User: How does an antibody grip a mostly helical surface where glutamates and arginines crowd around a few nonpolar side chains? This site on chorismate mutase poses that problem, since burying a charge costs energy unless a partner replaces the lost water.

Target sequence: MTSAPTPPKAKHCETMADVRREIDRLDRELVRLMAERLRYIEEAARVKQDRGTVRDEARIEDVVAKVLAEAGKVNLAPEVAEPVWRLLIERSIAHEYVKFDANKSAAE

Starting antibody Fv: VH: QVQLVQSGGGVVQPGRSLKLSCLASGYTLKKHFMNWVKQRPGRGLEWIGRIFPQDDYTHYNQDFKDRFTISRDKSKNTLYLQMNSLRPEDTAVYYCARKKFSGLHDWGQGTLVTVSS VL: DIQMTQSPSTLSASVGDRVTITCKASENIFYSLSWYQQKPGKAPKLLIYGASNLQTGVPSRFSGSGSGTDFTLTISSLQPDDFATYYCGQGFSSSITFGQGTKVEVK

In silico complex, binder last:
Amino acid sequence: MTSAPTPPKAKHCETMADVRREIDRLDRELVRLMAERLRYIEEAARVKQDRGTVRDEARIEDVVAKVLAEAGKVNLAPEVAEPVWRLLIERSIAHEYVKFDANKSAAE
Amino acid sequence: QVQLVQSGGGVVQPGRSLKLSCLASGYTLKKHFMNWVKQRPGRGLEWIGRIFPQDDYTHYNQDFKDRFTISRDKSKNTLYLQMNSLRPEDTAVYYCARKKFSGLHDWGQGTLVTVSS
Amino acid sequence: DIQMTQSPSTLSASVGDRVTITCKASENIFYSLSWYQQKPGKAPKLLIYGASNLQTGVPSRFSGSGSGTDFTLTISSLQPDDFATYYCGQGFSSSITFGQGTKVEVK
Repeated sequence: MTSAPTPPKAKHCETMADVRREIDRLDRELVRLMAERLRYIEEAARVKQDRGTVRDEARIEDVVAKVLAEAGKVNLAPEVAEPVWRLLIERSIAHEYVKFDANKSAAE
Repeated sequence: QVQLVQSGGGVVQPGRSLKLSCLASGYTLKKHFMNWVKQRPGRGLEWIGRIFPQDDYTHYNQDFKDRFTISRDKSKNTLYLQMNSLRPEDTAVYYCARKKFSGLHDWGQGTLVTVSS
Repeated sequence: DIQMTQSPSTLSASVGDRVTITCKASENIFYSLSWYQQKPGKAPKLLIYGASNLQTGVPSRFSGSGSGTDFTLTISSLQPDDFATYYCGQGFSSSITFGQGTKVEVK
């Protein structure tokens, strides 16, 4: 038997207050994961030697393809996943430039 | 070397349908979005829509989504544009194009569709 | 949809001129801007992707700059082969949108 991830399901909610409570809980978890992801973006800024390597067009498209493959496995609509991850990637690259430049200045 | 070779155009009456083809060579349709672009005579470029061949995930320009459908045949490495309920304003050259990175790196030669009484 | 506005619509120039075409996006597209050249009866040809990356085989007199909402294509010394129509296109969002085009013609 192949072991595939089961798409997540929502609890049955009676009121909008119930819905908002669950979304707020999930948003706290998402923010923590995004913070960890951002720490690794900062590690990339430290490891990279050349500013020209911070933005990697081939890597951007590879990440998007992987995200869309994962979204299919867990029944996350691709029209939600793609735009969200493309924005996350661009904001991450912007952050990486800032950290790269700061690292370079400190070493000089 | 990537090539996109188009076929399937012609002259048709309003209200009819056409299916355009775009055969890819030097590249297997999978992990790059494939696009269709319209250009009316003497006019600019207008994006129609795209497909991600790996997942058949599509997105369309609102102006076309109710009449045009993008599909692909994995075994023939071919992209299609199905155009229904054709109107005179659909008279144009139609291009297929591969989005490799942020841009459309490879273009087909274009297919002329003429819709007239 | 993200609107792309090019200027000028038409540009008269002579061989040897420095030519500048601008493209403005209605919202932040980061570096996801491409430039295309099109000659009559031909498909568009990619010149620049990712705002500033020169496509393989494109002469070095072409360069691109900008990020965010404001972008520029520069031809440092116009050649006879460069008289054509130029389009910018954004590739950030789920849709692709093009500028209306800039025709570069003989002065």

Reply: The structures and binding effects here all come from computation, and none is measured in a laboratory. Numbering runs sequentially along each chain. Antibody residues carry VH or VL, and those without a chain label belong to the target. Each step is compared with the current lead, initially the starting design.

User: Is VH Y57K/K99R something I'd regret ordering, binding-wise?

Reply: Probably; predicted binding gets far worse, so the starting design stays. VH Y57 in CDR-H2 lies against target L68, P78, E79 and E82, hydrogen bonding to E82 and the P78 backbone. VH K99 in CDR-H3 forms a salt bridge with E61. The variant has no reliable pose, so blaming the lost aromatic ring is only an inference.

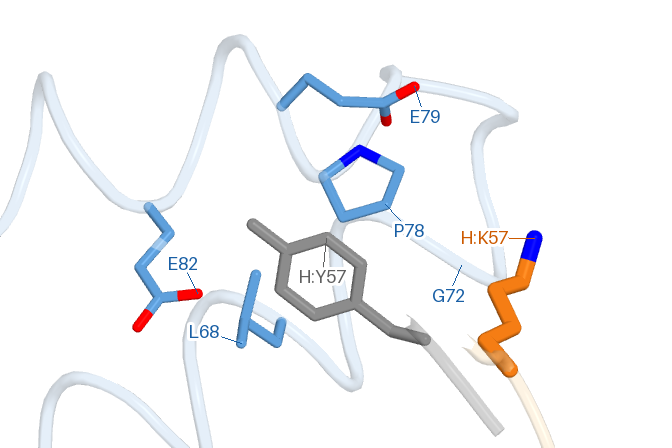
VH Y57K near target L68, P78, E79 and E82, with the old side chain gray, the new one orange and target residues blue. Each close-up shows one of several predicted models, with close polar atoms joined by dashes; the discussion ignores those that don't recur across predictions.

User: Good or bad for binding: VH D55I with VL Y31M/G91S?

Reply: Good, by prediction, and this becomes the current lead. VH D55 in CDR-H2 only grazes L68 and A69, whereas isoleucine settles against L68 and P78. VH F33 also gains contact with L68. A hydrocarbon plausibly suits this nonpolar patch better than a carboxylate, though the edit is not isolated. VL M31 keeps the tyrosine's contact with R55, and VL position 91 has no steady contact either way.

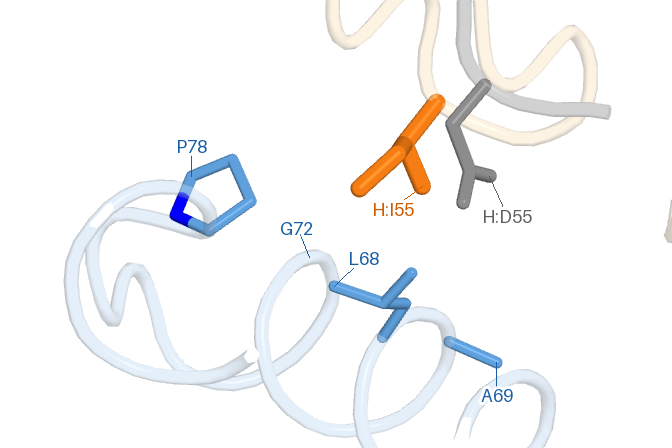
VH D55I beside target L68, A69, G72 and P78.

User: I'm worried VH R50K with VL F92Y might wreck binding. Should I be?

Reply: No, it is predicted to enhance it, and both edits carry forward. VH K50 in CDR-H2 preserves the salt bridge to E82. VL Y92 in CDR-L3 stays against R86 and E90 but leaves L87, while VH S102 gains a hydrogen bond to E57. Tyrosine's hydroxyl may suit its charged neighbours, but neither edit can take sole credit.

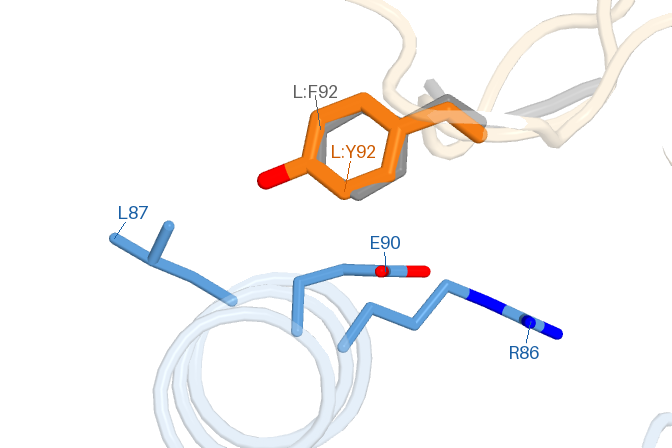
VL F92Y beside target R86, L87 and E90.

User: Would I regret ordering VH K100Y/F101A?

Reply: No, predicted binding improves, making this the current lead. In CDR-H3, VH K100 hardly reaches E61, while its tyrosine replacement rests on A58. VH F101 covers E57 and A58, and alanine keeps just E57. VH K99 now also nestles against E61. Moving the ring one position may help the loop fit the helix.

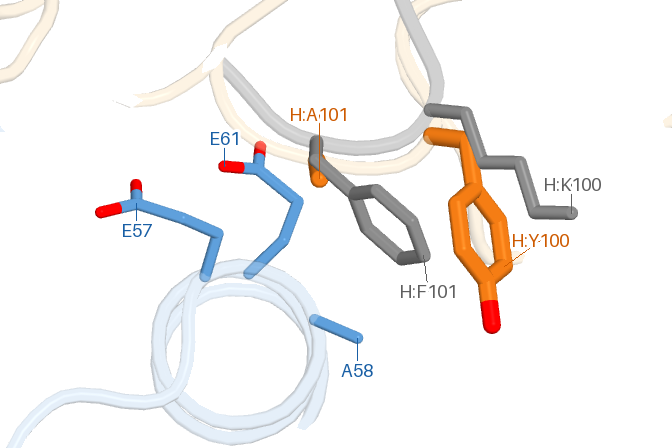
VH K100Y/F101A near target E57, A58 and E61.

User: Is VL S32R/Y49D good or bad for binding?

Reply: Neither; predicted binding is about the same, and the current lead stays. VL S32 in CDR-L1 skims R55 and E90. Arginine there forms salt bridges with E57 and E61, but approaches the positive R55 and R86. In the framework, VL Y49 rests on E57, which aspartate scarcely reaches. Gains and costs may cancel.

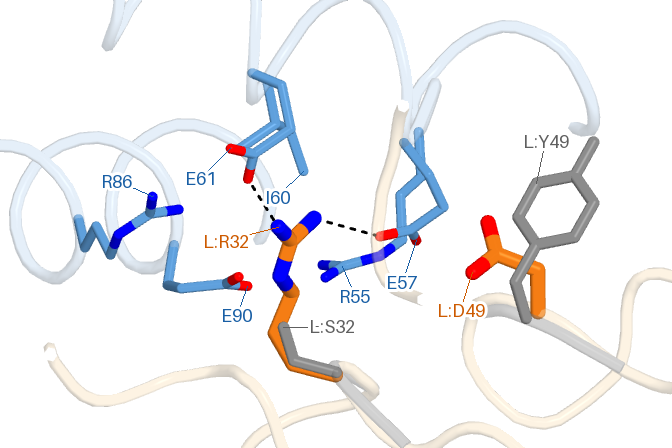
VL S32R/Y49D among target R55, E57, E61, R86 and E90.

User: Should I worry about VH I55A with VL S32P?

Reply: Yes, binding is predicted to worsen, so neither is kept. VH A55 loses the isoleucine's contact with P78 and only brushes L68. VL P32, like serine, makes just glancing contacts. Uncovering the nonpolar patch is a plausible cost, although proline could also strain its loop.

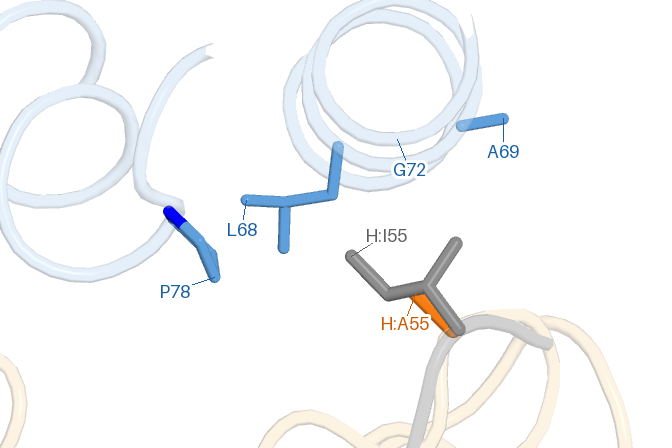
VH I55A beside target L68, A69, G72 and P78.

User: Is VH A101N with VL Y92E an order I'd regret?

Reply: Probably; computed binding gets worse, and the pair is dropped. VH N101 touches E57 as alanine does. VL E92 gives up the tyrosine's contact with R86 and puts negative charge beside E90, suggesting repulsion. VL S32 gains a hydrogen bond to R55, but CDR-H3 loses packing against A58 and E61.

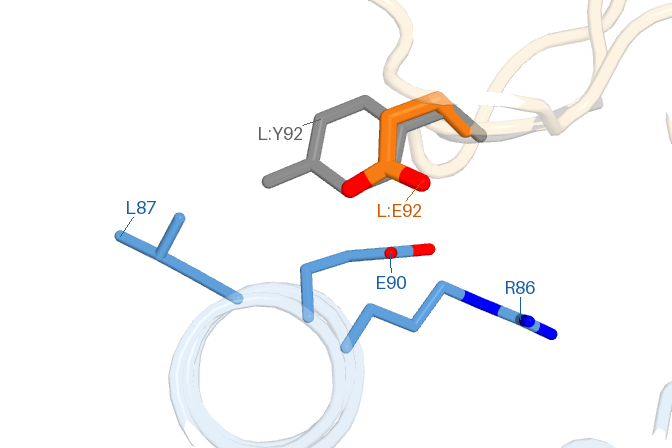
VL Y92E beside target R86, L87 and E90.

User: Good or bad: VH K50R with VL M31K?

Reply: Neither good nor bad in the predictions, so the current lead stands. Arginine and lysine at VH position 50 both pair with E82 while sitting near R86. VL K31 in CDR-L1 lies along R55 as methionine does. Packing is lost between VH K99 and E61 and between VL Y92 and E90, with little apparent net cost.

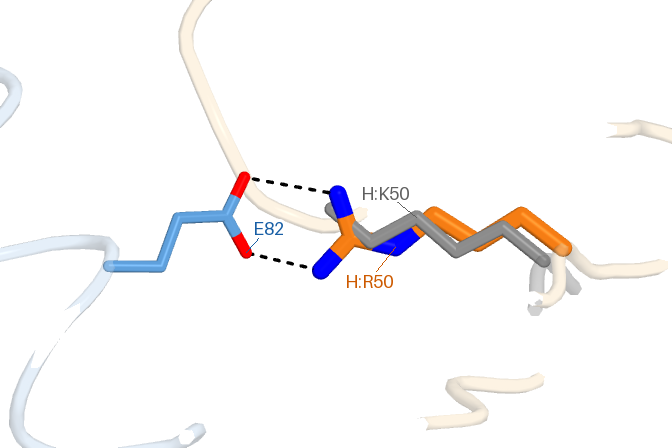
VH K50R beside target E82.

User: I'm worried VH I55L/Y57E might ruin binding. Should I be?

Reply: Yes, predicted binding is far worse, and both are discarded. No dependable pose emerges, so the new contacts are unknown. Leucine keeps the nonpolar character of VH I55, whereas glutamate replaces the VH Y57 ring with negative charge near E79 and E82. That makes the glutamate the likelier culprit on chemical grounds.

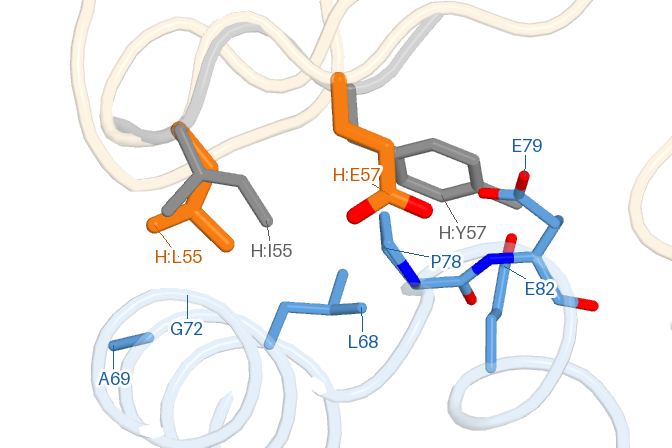
VH I55L/Y57E laid onto the earlier design's pose, near target L68, P78, E79 and E82.

User: Would I regret VH K50R/I55Q with VL Y92F?

Reply: Probably; modelled binding weakens, and the current lead stays. VH Q55 leaves L68 and P78 for A69, hydrogen bonding to its backbone. VH R50 keeps the E82 salt bridge, while VL F92 loses E90. New polar contacts form with D62 and G72, but VH F33 loses E82, and VH Y57 loses both E79 and its hydrogen bond to E82. The gains apparently fail to cover the losses.

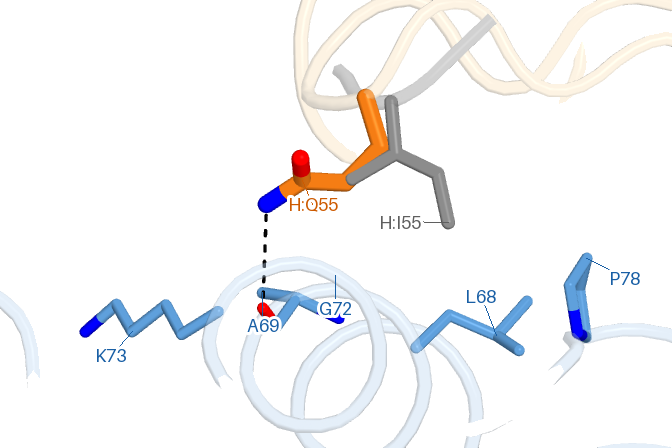
VH I55Q near target L68, A69, G72 and P78.

User: Good or bad for binding: VH F52Y with VL Y49F?

Reply: Bad, according to the prediction, so neither is kept. VH position 52 in CDR-H2 still sits on A65 and L68, and VL position 49 on E57. Only the packing of VH K99 against E61 disappears, so the contacts do not explain this result well.

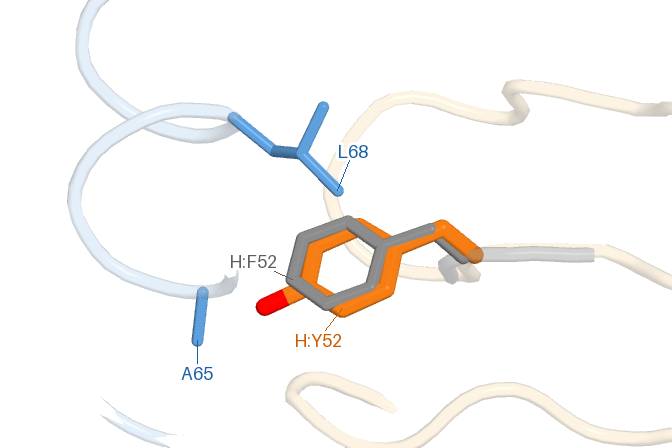
VH F52Y beside target A65 and L68.

User: Should I fear for binding with VH K31Y/I55K?

Reply: Yes, it is expected to fall sharply, and the pair is set aside. VH K31 in CDR-H1 only skims D62 and A65, while VH I55 covers L68 and P78. The variant cannot be placed with confidence. A charge on that nonpolar patch may be costly, though the added tyrosine could contribute.

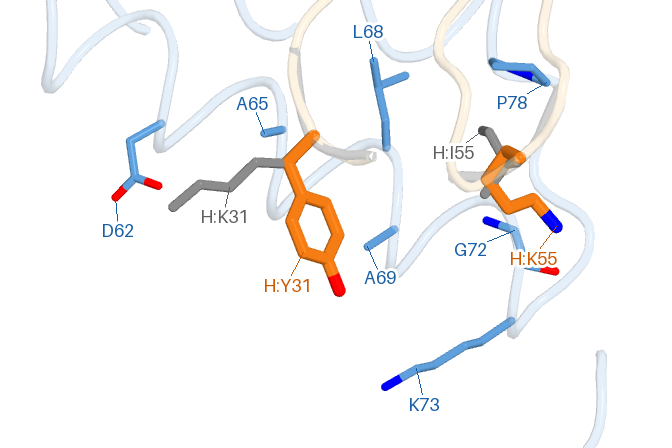
VH K31Y/I55K laid onto the earlier design's pose, near target D62, A65, L68 and P78.

User: Would I be sorry to order VH F33Y/F52Y with VL F30Y?

Reply: Probably; predicted binding is far worse, and none carries forward. VH Y33 in CDR-H1 keeps L68 and E82 and adds a hydrogen bond to E82. However, VH K50 loses its salt bridge there, and VH Y57 loses its E82 hydrogen bond and L68 contact. The new hydroxyl may displace established partners. VH Y52 retains its contacts, while VL Y30 in CDR-L1 keeps E90 but loses L87.

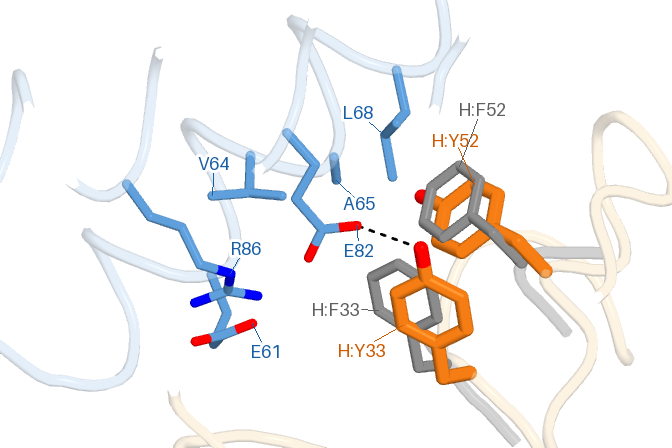
VH F33Y/F52Y near target A65, L68, E82 and R86.

User: Is VH I55N/Y100G/A101P good or bad?

Reply: Bad, with a large predicted loss, so the current lead holds. VH N55 trades packing against L68 and P78 for a hydrogen bond to the L68 backbone. VH G100 loses A58, although VH P101 reaches it alongside E57. VH Y57 and VH K99 lose packing against E82 and E61 respectively. Poorer nonpolar coverage and an altered CDR-H3 backbone may both matter.

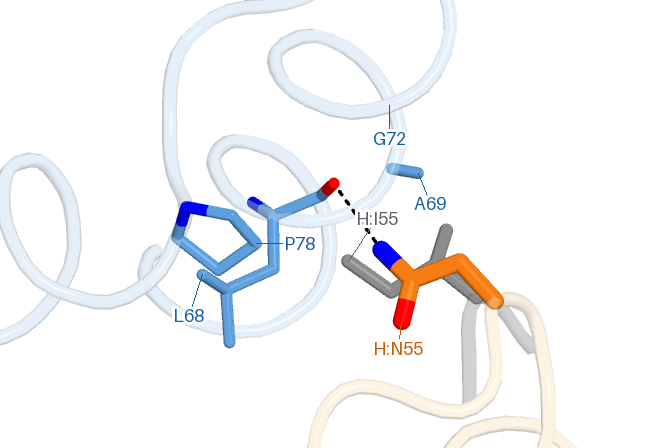
VH I55N beside target L68, A69, G72 and P78.

User: I'm uneasy about VH F52I with VL F30Y/S32R. Should I be?

Reply: Yes, binding is predicted to worsen, and these are dropped. VH I52 keeps A65 and L68, VL Y30 again loses L87, and VL R32 again bridges to E57 and E61 close to R55 and R86. VH K31 gains a salt bridge to D62, and VH Q54 a hydrogen bond to the A65 backbone. These polar gains may not repay the repulsion and lost nonpolar contact.

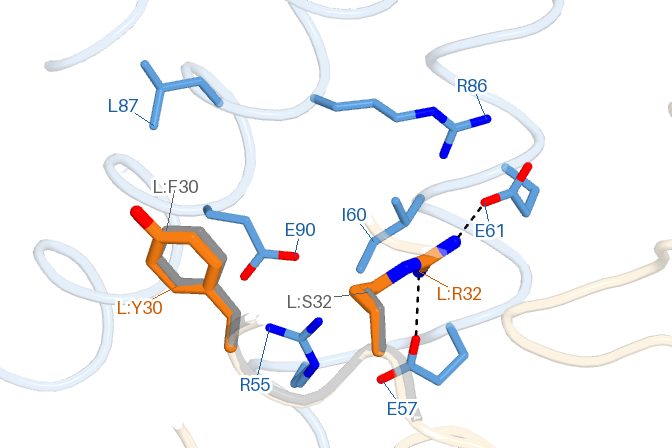
VL F30Y/S32R among target R55, E57, E61, R86, L87 and E90.

User: Is VH Y57K/A101Y something I'd regret?

Reply: Probably; computed binding is far worse, leaving the current lead in place. There is no trustworthy pose to inspect. Lysine might seem suited to E79 and E82, but probably cannot replace the broad face of VH Y57. A large ring where VH A101 meets E57 could also crowd the loop.

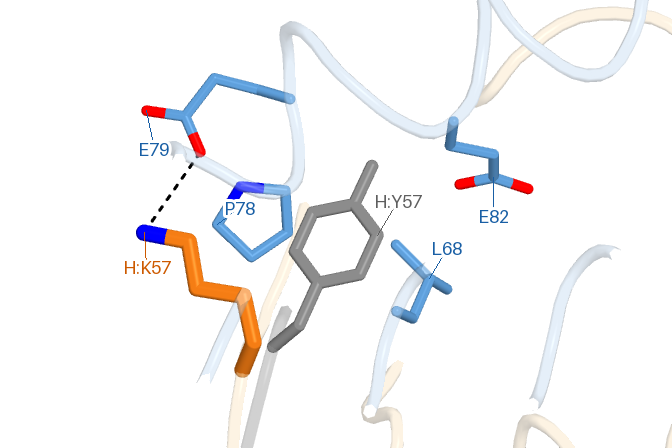
VH Y57K near target L68, P78, E79 and E82.

User: Good or bad for binding: VH F52L with VL Y49H?

Reply: Bad, as modelled, so neither is adopted. VH L52 keeps L68 but loses A65, VL H49 stays on E57, and VH Y100 comes off A58. Phenylalanine may span this stretch of helix better than leucine, though the histidine's share is unknown.

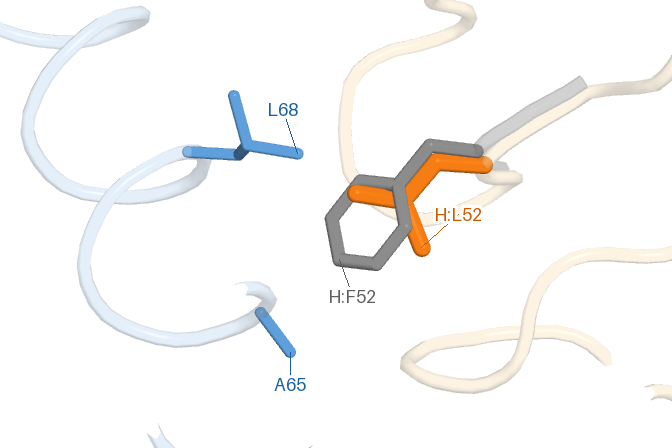
VH F52L beside target A65 and L68.

User: Should I worry that VL Y49H/Y92D might wreck binding?

Reply: Yes, predicted binding is weaker, and the pair is not kept. VL H49 still meets E57, but VL D92 loses the ring's packing against R86 and E90 and sets a carboxylate near E90. CDR-H3 also loses packing against A58 and E61. As with glutamate at VL position 92, repulsion is a plausible contributor.

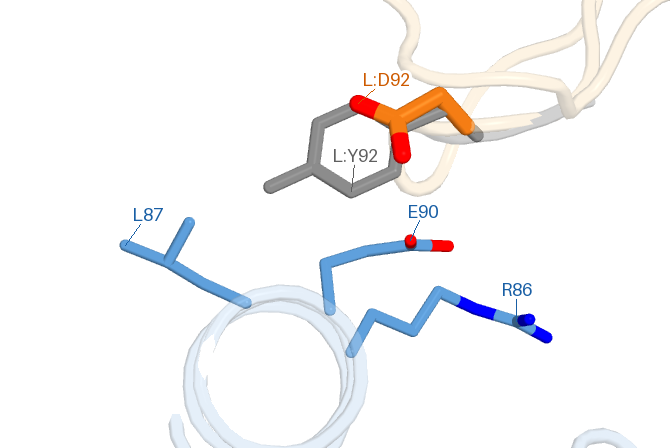
VL Y92D beside target R86, L87 and E90.

User: Which design comes out best overall?

Reply: The one carrying VH R50K/D55I/K100Y/F101A and VL Y31M/G91S/F92Y. It is predicted to bind far better than the start, with a confidently modelled interface.

Final design: VH: QVQLVQSGGGVVQPGRSLKLSCLASGYTLKKHFMNWVKQRPGRGLEWIGKIFPQIDYTHYNQDFKDRFTISRDKSKNTLYLQMNSLRPEDTAVYYCARKYASGLHDWGQGTLVTVSS VL: DIQMTQSPSTLSASVGDRVTITCKASENIFMSLSWYQQKPGKAPKLLIYGASNLQTGVPSRFSGSGSGTDFTLTISSLQPDDFATYYCGQSYSSSITFGQGTKVEVK

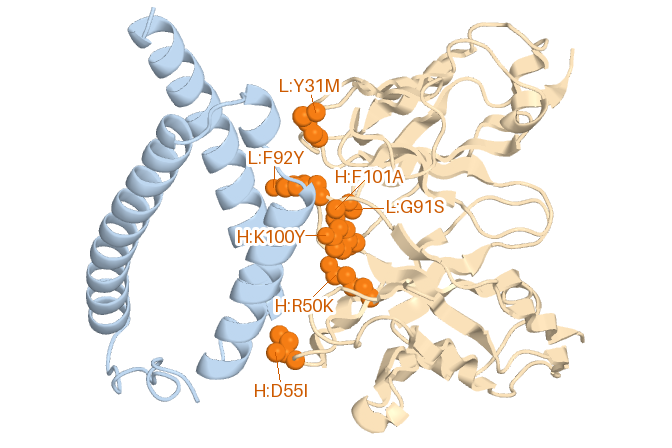
The whole final complex, with the target pale blue, the binder pale orange and side chains that differ from the start as orange spheres.

User: What does this target want from a binder?

Reply: Because the edits come in groups, preferences at single positions are inferences. The predictions favor nonpolar cover over A65, L68 and P78, supplied by phenylalanines at VH positions 33 and 52, isoleucine at VH 55 and tyrosine at VH 57. Beside that patch, E82 takes a salt bridge from lysine or arginine at VH 50 and hydrogen bonds from VH Y57 and VL S94, while E61 pairs with VH K99.

Around E57 and A58, they favor a ring at VH 100 next to a small residue at VH 101, supported by VH S102 and VL Y49. Aromatic VL F30 and VL Y92 cover R86, L87 and E90, while VL 31 seems to tolerate varied side chains against R55.

The predictions disfavor small, polar or charged residues at VH 55, charges at VH 57, acids at VL 92, and added hydroxyls across the interface phenylalanines. Extra salt bridges or hydrogen bonds bring no predicted gain in variants that also crowd like charges or disturb the partners of E82.